# A Nanobody at the Surface of a Thioredoxin Family Protein

The target is a thioredoxin family protein from a Betaproteobacteria bacterium, possibly one domain of a longer chain. The binder is a nanobody of 118 residues. Both are numbered sequentially along the chains shown, so the nanobody numbers do not follow an antibody scheme.

Target: MSADSRAPLSHVASAAELDALIAAPRPLLLTFTGPKCIICRQLAPMLNVVVQEHGDALASAKVDAEALTDLSERYEIRSLPTTMIIRDGKVADRITGFATAGKLREWIAQHAFS

Starting nanobody: QVQLVESGGGLVRPGGSLRLSCAASGSLFINFFMGWYRQAPGKQRELVARISYGGVAYYADSVKGRFTISRDNAKNAVYLQMNSLKPEDTAVYYCNANNVVRGEYDYWGQGTQVTVSS

A model of the two together, with the target as the first chain:
Amino acid sequence: MSADSRAPLSHVASAAELDALIAAPRPLLLTFTGPKCIICRQLAPMLNVVVQEHGDALASAKVDAEALTDLSERYEIRSLPTTMIIRDGKVADRITGFATAGKLREWIAQHAFS
Amino acid sequence: QVQLVESGGGLVRPGGSLRLSCAASGSLFINFFMGWYRQAPGKQRELVARISYGGVAYYADSVKGRFTISRDNAKNAVYLQMNSLKPEDTAVYYCNANNVVRGEYDYWGQGTQVTVSS
């Protein structure tokens, strides 16, 4: 188990940084958030749990949707939080709003690894 | 609709070089990655390299340092420079373009054979 898998999700700084994550074959759990988003704060610990459970098998990151508007436009983000699984260079599925760790675990199993 | 056409394959001796080219017949937008996959007989197709519109590249470990992917957005083209070729690089090489947002826009060429043999 990698020591880096214990860290909270890191913000991407740019479209180029996100592109590097997407270009790799490892599935990516990506969430769009905002600094004033109450539901995002509630979702964060749920995401941290499931990300830690997957270790190096699942990449993870978050995007400040207000800071990186080019990415928000690219992915057509209309509400926060929006969480997506990216696999094989493309969006496999997305969800909006709150989800428990249990629901996220089932969702990740279905779309990132099956 | 987008059609991808590969060229540049062939027979080469170990240690040699080839340059693969792939051109799209339609417009590819900024949300497309382009790349190369390969499939040897009896094996699953595997990712070789892929590159974003902005030039961010990924390489499979087996080809790092030997292969270079590049992209010309004005020509809607992607290239794979393959140096220091080995027999295990023998495969059909496929050009791919996929939309990173809209997964239904995933295009494949017909493939070009690369054979590395004495």

The structures and the binding effects described here were all computed, and only experiment could confirm them.

The site on the target combined a helical patch (Ala16, Asp19, Ala20, Ile22, Ala23), the adjoining Ala24 and Pro25, a second helical stretch at Arg74 and Tyr75, and an edge formed by Asp88, Gly89, Lys90 and Val91. In the starting model, the nanobody's Phe33, Arg50, Ser52, Val56 and Tyr58, from its first two binding loops, covered the helical patch. Its third loop, residues 98 to 106, ran along the edge: Asn98 hydrogen-bonded to the backbone of Gly89, Val100 paired backbone to backbone with Val91, and Asp106 formed a salt bridge with Lys90. Each variant below is compared with the parent, the best design up to that point.

1. The first variant carried Y105D, in the nanobody's third loop. We would expect its binding to be weaker than the parent's. Tyr105 had made no steady contact with the target, and Asp105 came only marginally near the target's Lys90, while the backbone of neighboring Glu104 gained a hydrogen bond to that lysine. An acid near a lysine should be welcome, so the contacts do not explain the predicted loss. The starting design remained the parent.

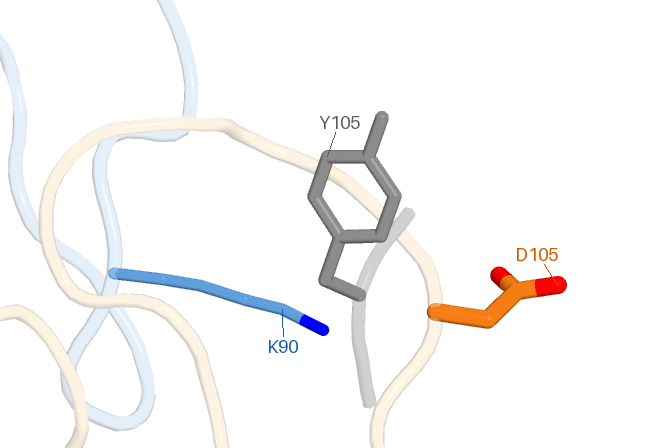
Y105D, with the old side chain in gray, the new one in orange and the target's Lys90 in blue; the old binder is laid onto the new pose. Dashes in these pictures mark polar contacts in a single prediction; the text counts only contacts that most of the models share.

2. The next change was N98V, at the start of the third loop. On the predictions, it was a gain for binding. Asn98 had hydrogen-bonded to the backbone of the target's Gly89; Val98 gave that up and lay against Lys90 instead. Val100 also moved into contact with Ile22 and Gly89, though it lost its backbone pairing with Val91. A likely reason is that a nonpolar side chain suited the long hydrocarbon portion of the lysine. N98V was carried forward as the new parent.

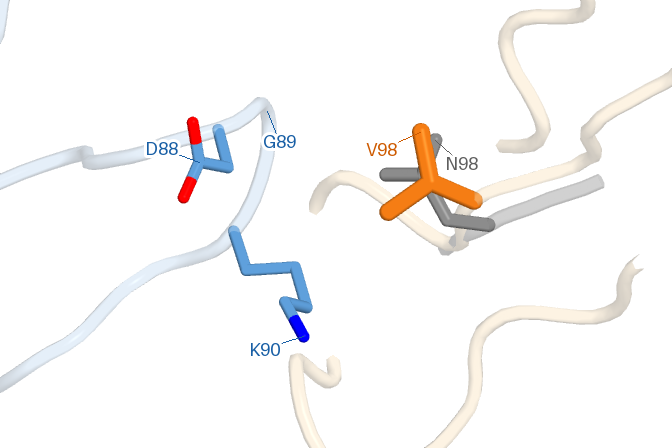
N98V beside the target's Asp88, Gly89 and Lys90.

3. Two changes in the third loop, N99G/V100R, were made together. The variant's predicted affinity probably sank far below the parent's. Asn99 had been only marginally in touch with the target, but Val100 had rested on Ile22 and Gly89, and Arg100 found no steady partner. The modelled pose shifted, and the nanobody's Leu47 and Arg50 lost contacts with Pro25 and the backbone of Ile22. A charged side chain was probably a poor replacement for valine beside an isoleucine, although the pair leaves the share of each change unknown.

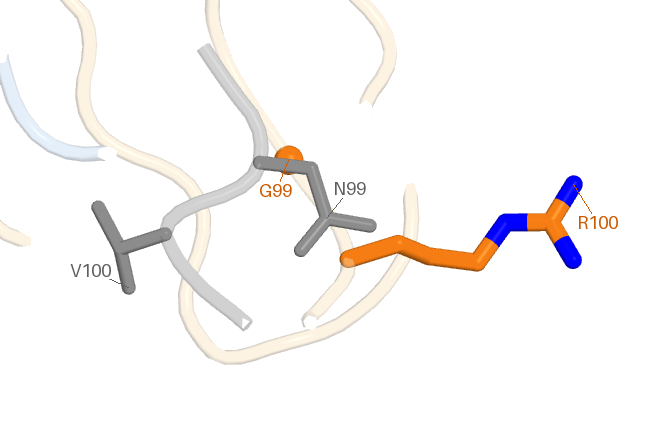
N99G and V100R, with the old binder laid onto the new pose; no target residue is close enough to be drawn.

4. G103R placed a long, positively charged side chain near the end of the third loop. We would expect binding to be much weaker than the parent's. Gly103 had only skirted Lys90 and Val91. Arg103 made more contact, lying along Lys90 and hydrogen-bonding to the backbone of the target's Ala92, but Val100 lost its hold on Ile22. Two positive charges side by side, arginine and lysine, may have outweighed the added contact.

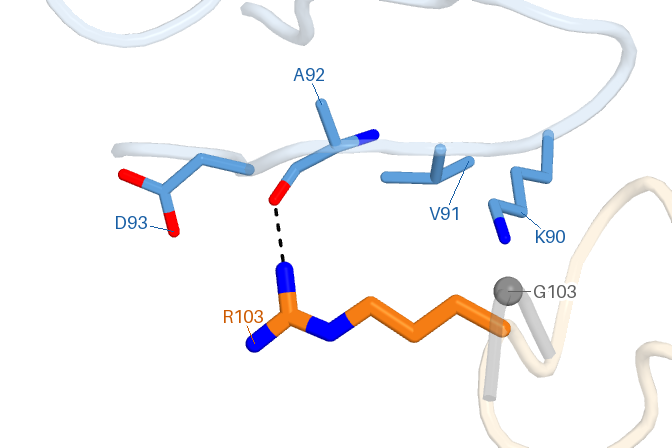
G103R beside the target's Lys90, Val91, Ala92 and Asp93.

5. F33Y/S52N altered the first and second loops together. In the predictions, the pair was a large loss for binding. Phe33 had sat against Asp19, Ile22 and Ala23 of the target, and Ser52 against Asp19. The model gave no trustworthy placement for the variant, so its new contacts cannot be read. One possible reason is that tyrosine brought a polar hydroxyl to a largely nonpolar pocket, but the larger Asn52 may equally have been at fault.

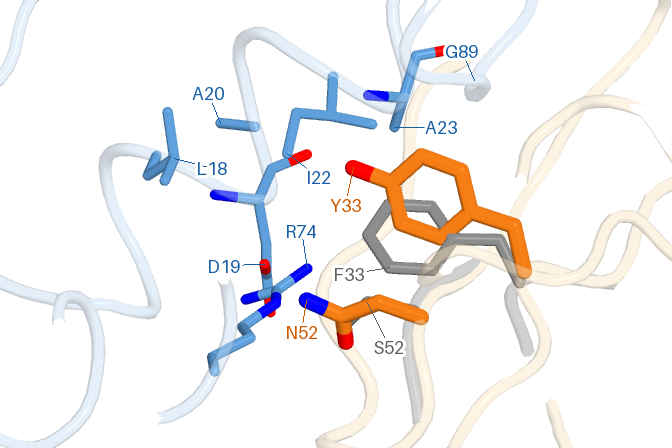
F33Y and S52N, laid onto the earlier design's pose, near the target's Leu18, Asp19, Ala20, Ile22, Ala23, Arg74 and Gly89.

6. V56N changed a single side chain in the second loop. Its predicted affinity probably fell far below the parent's. Val56 had nestled against Ala16, Asp19 and Ala20 on the target's helix. How Asn56 would sit could not be modelled reliably. The plausible reason is polarity: an amide offers less to the two alanines than valine does.

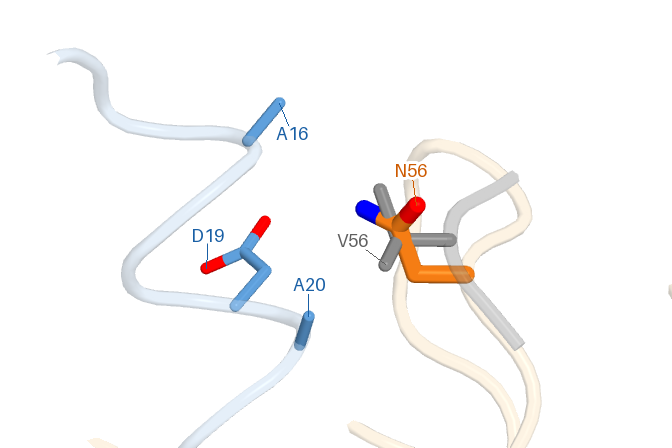
V56N near the target's Ala16, Asp19 and Ala20.

7. F33L tested the first-loop phenylalanine alone. We would expect much weaker binding than the parent's. Leu33 kept its contact with the target's Ala23 but lost those with Asp19 and Ile22, and a new hydrogen bond from Arg50 to the backbone of Ala24 did not make up for it. Leucine is nonpolar too, so the loss probably reflects its smaller size and missing aromatic ring.

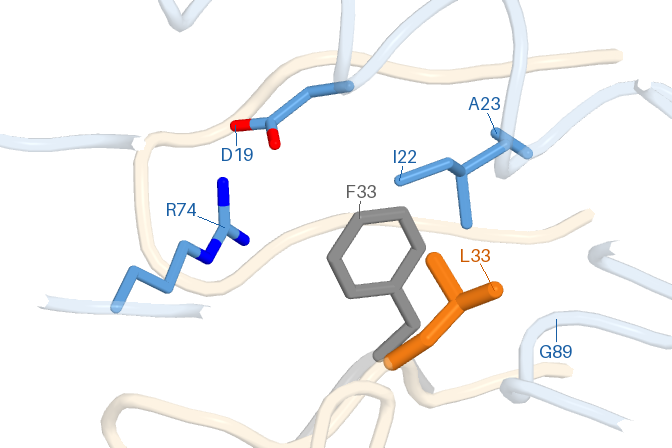
F33L near the target's Asp19, Ile22, Ala23, Arg74 and Gly89.

8. F29D/Y105D joined a first-loop change to the third-loop change seen in the first variant, now in the N98V parent. The combination was predicted to be a gain for binding. Neither position touched the target steadily before or after. The visible difference was at the nanobody's Asn31, which gained a hydrogen bond to Arg74. That bond may have helped, but the contacts do not show how the two aspartates brought it about, and the credit cannot be divided between them. Both changes were carried forward.

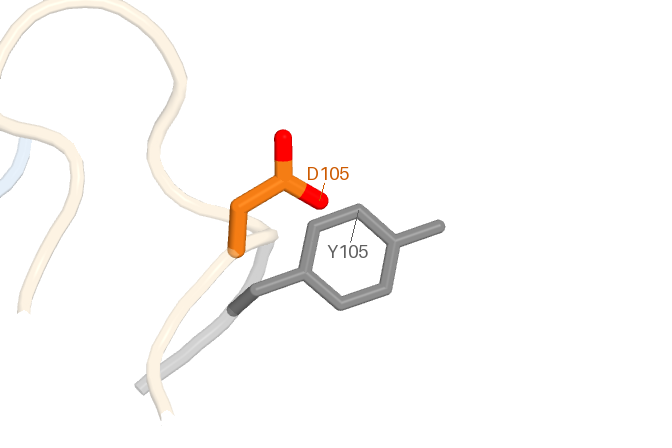
Y105D from the F29D/Y105D variant; no target residue is close enough to be drawn.

9. Y58M/V100G changed the second and third loops of this new parent. Its predicted affinity probably sank below the parent's. Tyr58 had covered Ala23, Ala24 and Pro25; Met58 reached Ala20, Ala23 and Ala24 but left the proline. Gly100 lost Val100's packing on Ile22 and Gly89, though its backbone paired with Val91. Arg50 gained several contacts, while Asn31 lost its bond to Arg74. Glycine has no side chain to fill valine's place, which may account for part of the loss.

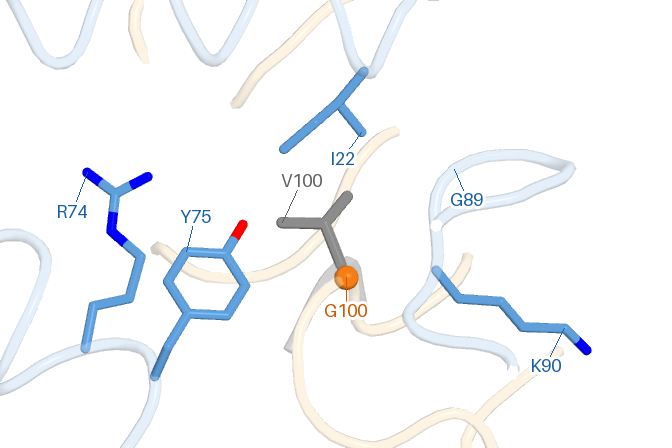
V100G from the Y58M/V100G variant, near the target's Ile22, Arg74, Tyr75, Gly89 and Lys90.

10. V98P/G103R put two changes in the third loop. We would expect binding far weaker than the parent's. Val98 had rested on the target's Lys90, and Gly103 had lain close to Lys90 and Val91. No dependable pose emerged for the replacements. Arginine's positive charge near Lys90 is again a plausible cause, but the contribution of Pro98 cannot be separated from it.

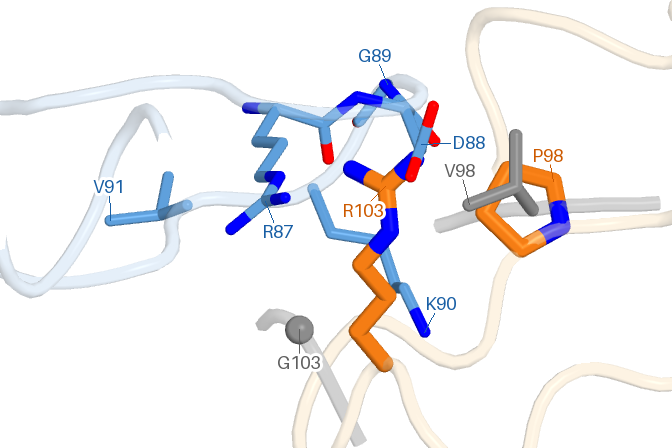
V98P and G103R, laid onto the earlier design's pose, near the target's Arg87, Asp88, Gly89, Lys90 and Val91.

11. Y58L replaced the second-loop tyrosine by itself. It was predicted to be a large loss for binding. Tyr58 had spread over Ala23, Ala24 and Pro25 of the target, and the model could not settle on a position for Leu58. Leucine is smaller and lacks both the aromatic ring and the hydroxyl, so it probably covered this patch less well.

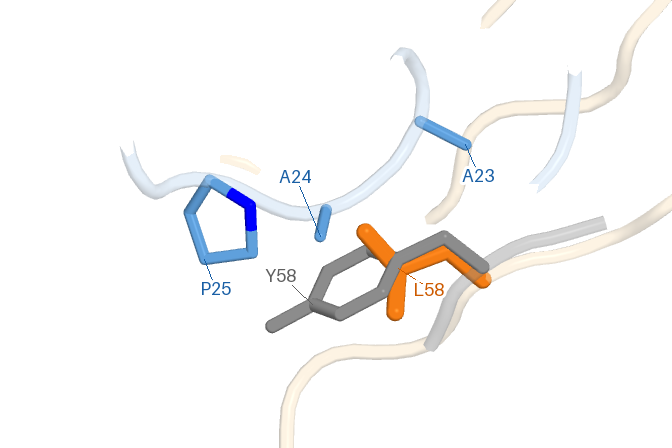
Y58L near the target's Ala23, Ala24 and Pro25.

12. D106W exchanged an acid for a large aromatic side chain at the end of the third loop. The variant's predicted affinity probably dropped far below the parent's. Asp106 had both touched Lys90 and formed a salt bridge with it. Trp106 had no reliable modelled placement, but it carries no charge and could not have kept that bridge, the likeliest reason for the loss.

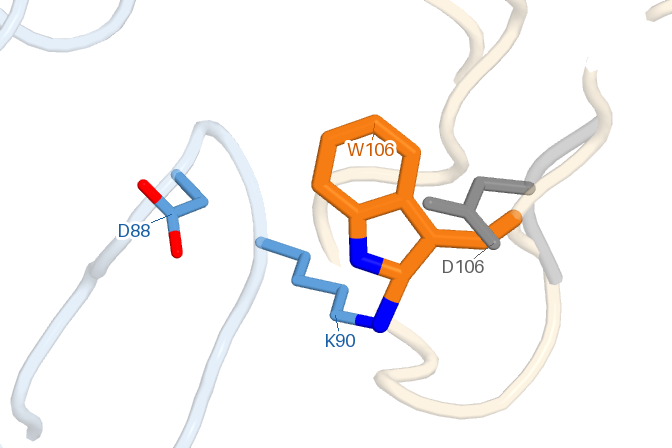
D106W near the target's Asp88 and Lys90.

13. S52T/V101I made two modest enlargements, one in the second loop and one in the third. We would nonetheless expect much weaker binding than the parent's. Ser52 had hydrogen-bonded to the target's Asp19 and lain against it, while Val101 had rested on Arg74 and Tyr75. The new side chains could not be placed with confidence. Each added a methyl group, so crowding is possible, but the result does not show where.

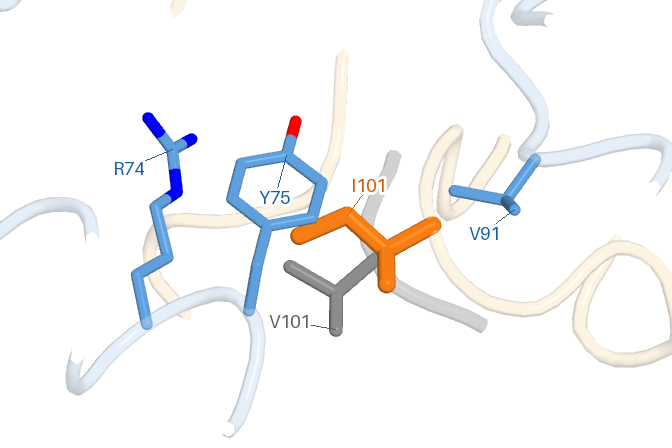
V101I from the S52T/V101I variant, laid onto the earlier design's pose, near the target's Arg74, Tyr75 and Val91.

14. S52T/Y58F paired two small changes in the second loop. Together they were predicted to be a large loss for binding. Ser52 had engaged Asp19, and Tyr58 had covered Ala23, Ala24 and Pro25. Again the modelled interface was too uncertain to interpret. Thr52 retained a hydroxyl and Phe58 an aromatic ring, so neither feature alone seems to have been enough, but the two effects remain entangled.

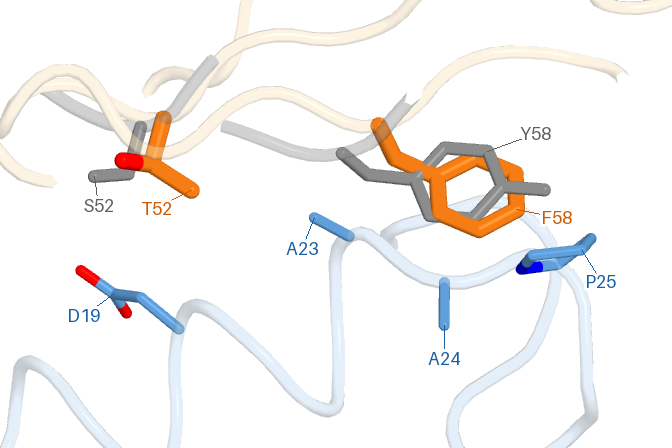
S52T and Y58F near the target's Asp19, Ala23, Ala24 and Pro25.

15. Y58F/V98Q combined the same tyrosine replacement with a polar side chain at position 98. Its predicted affinity probably lay far below the parent's. Phe58 kept all three of tyrosine's contacts, and Gln98 touched Gly89 and Lys90 while hydrogen-bonding to the backbone of Asp88. Against this, Asn31 lost its bond to Arg74 and Leu47 its contact with Pro25. Those losses may have mattered, but the contacts do not fully explain so large a drop.

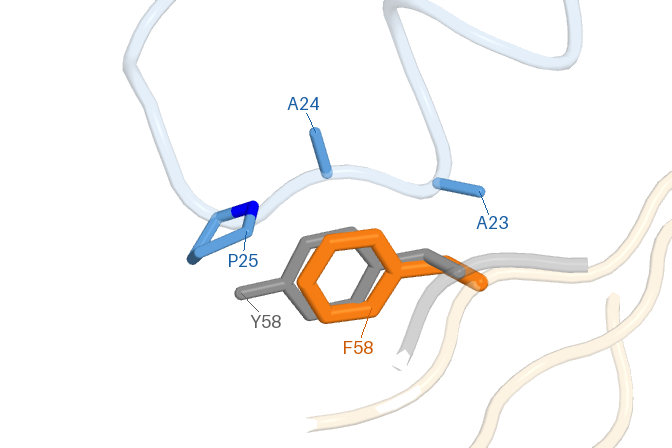
Y58F from the Y58F/V98Q variant, near the target's Ala23, Ala24 and Pro25.

16. S52G tested the second-loop serine on its own. We would expect binding to be much weaker than the parent's. Ser52 had hydrogen-bonded to the target's Asp19 and packed against it; Gly52 made no steady contact. With no side chain, glycine could not supply the hydroxyl, and the loss of that polar partner is the probable reason.

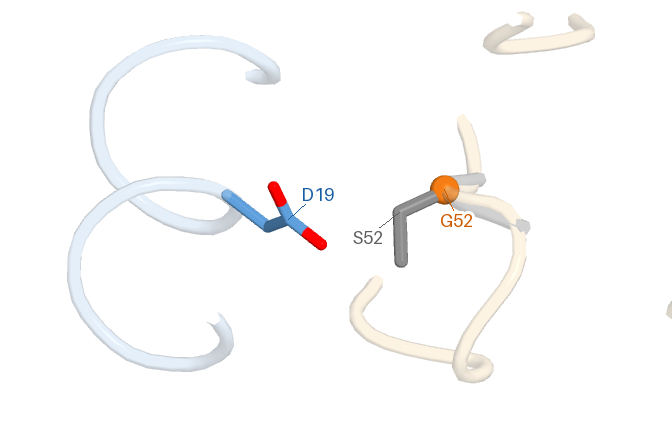
S52G near the target's Asp19.

17. G103P returned to the third-loop glycine. On the predictions, it was a gain for binding. Pro103 settled against Lys90, where Gly103 had made only marginal contact. Val100 gained contact with Tyr75 and restored its backbone pairing with Val91, although Val101 let go of Arg74. Proline probably helped by adding nonpolar surface beside the lysine without arginine's positive charge. G103P was carried forward as the new parent.

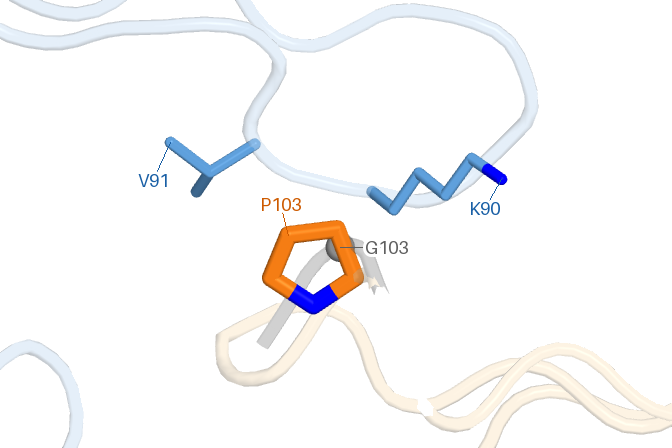
G103P beside the target's Lys90 and Val91.

18. D105E lengthened the acidic side chain at position 105. The variant's predicted affinity probably stayed about level with the parent's. Neither Asp105 nor Glu105 made steady contact with the target. The two share a negative charge and differ by little in size, which fits the small effect. The parent was kept unchanged.

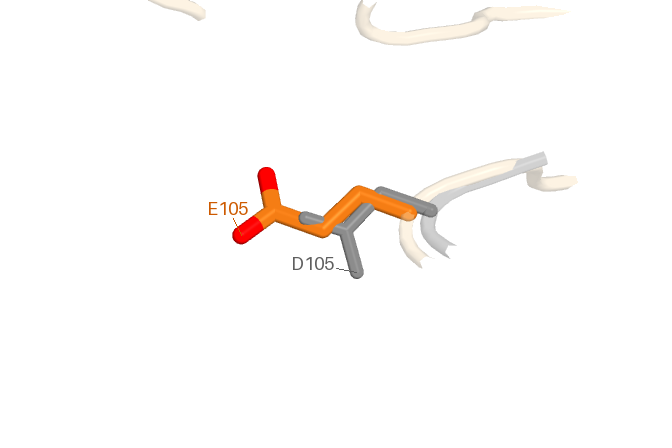
D105E; no target residue is close enough to be drawn.

The best design overall was therefore the G103P variant, which carried F29D, N98V, G103P and Y105D relative to the start. Its binding was predicted to be far stronger than the starting nanobody's, and its modelled interface was a confident one.

Final nanobody: QVQLVESGGGLVRPGGSLRLSCAASGSLDINFFMGWYRQAPGKQRELVARISYGGVAYYADSVKGRFTISRDNAKNAVYLQMNSLKPEDTAVYYCNAVNVVRPEDDYWGQGTQVTVSS

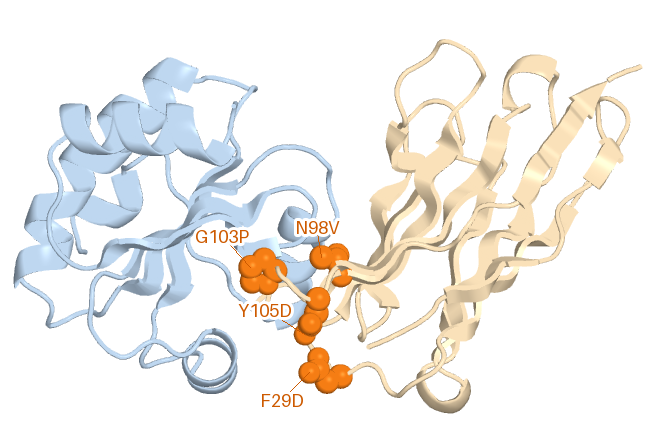
The whole final complex, with the target in pale blue, the binder in pale orange and the side chains that differ from the start as orange spheres.

What the predictions favor for this target is a snug, mostly nonpolar cover over the helical patch, with polar groups at a few defined points. At binder position 33 they favor phenylalanine against Asp19, Ile22 and Ala23; leucine alone was costly, and tyrosine failed only in company. Position 56 wants a small nonpolar side chain such as valine, not asparagine. Position 52 wants serine for Asp19: glycine alone was costly, while threonine and asparagine were tried only alongside other changes. Position 58 favors tyrosine over Ala23, Ala24 and Pro25. Leucine alone was a large loss, and the doubt about phenylalanine and methionine remains because each came with a second change.

Along the edge, Lys90 is the center. The predictions favor aspartate at position 106 for the salt bridge, valine at 98 and proline at 103, and they warn against arginine at 103. Valine at 100 is best kept nonpolar and in place, between Ile22, Tyr75 and Gly89, though its replacements were never tested alone. The same caution applies to valine at 101, which touches Tyr75. Position 105 accepts either acid in the later design, yet aspartate there was unfavorable in the starting one, so its value appears to depend on the surrounding sequence. Asn31 with Arg74, Arg50 with the backbone of Ile22 and Ala23, and Arg102 with Glu76 complete the modelled interface; none of the three was varied, so their importance is inferred from contacts alone.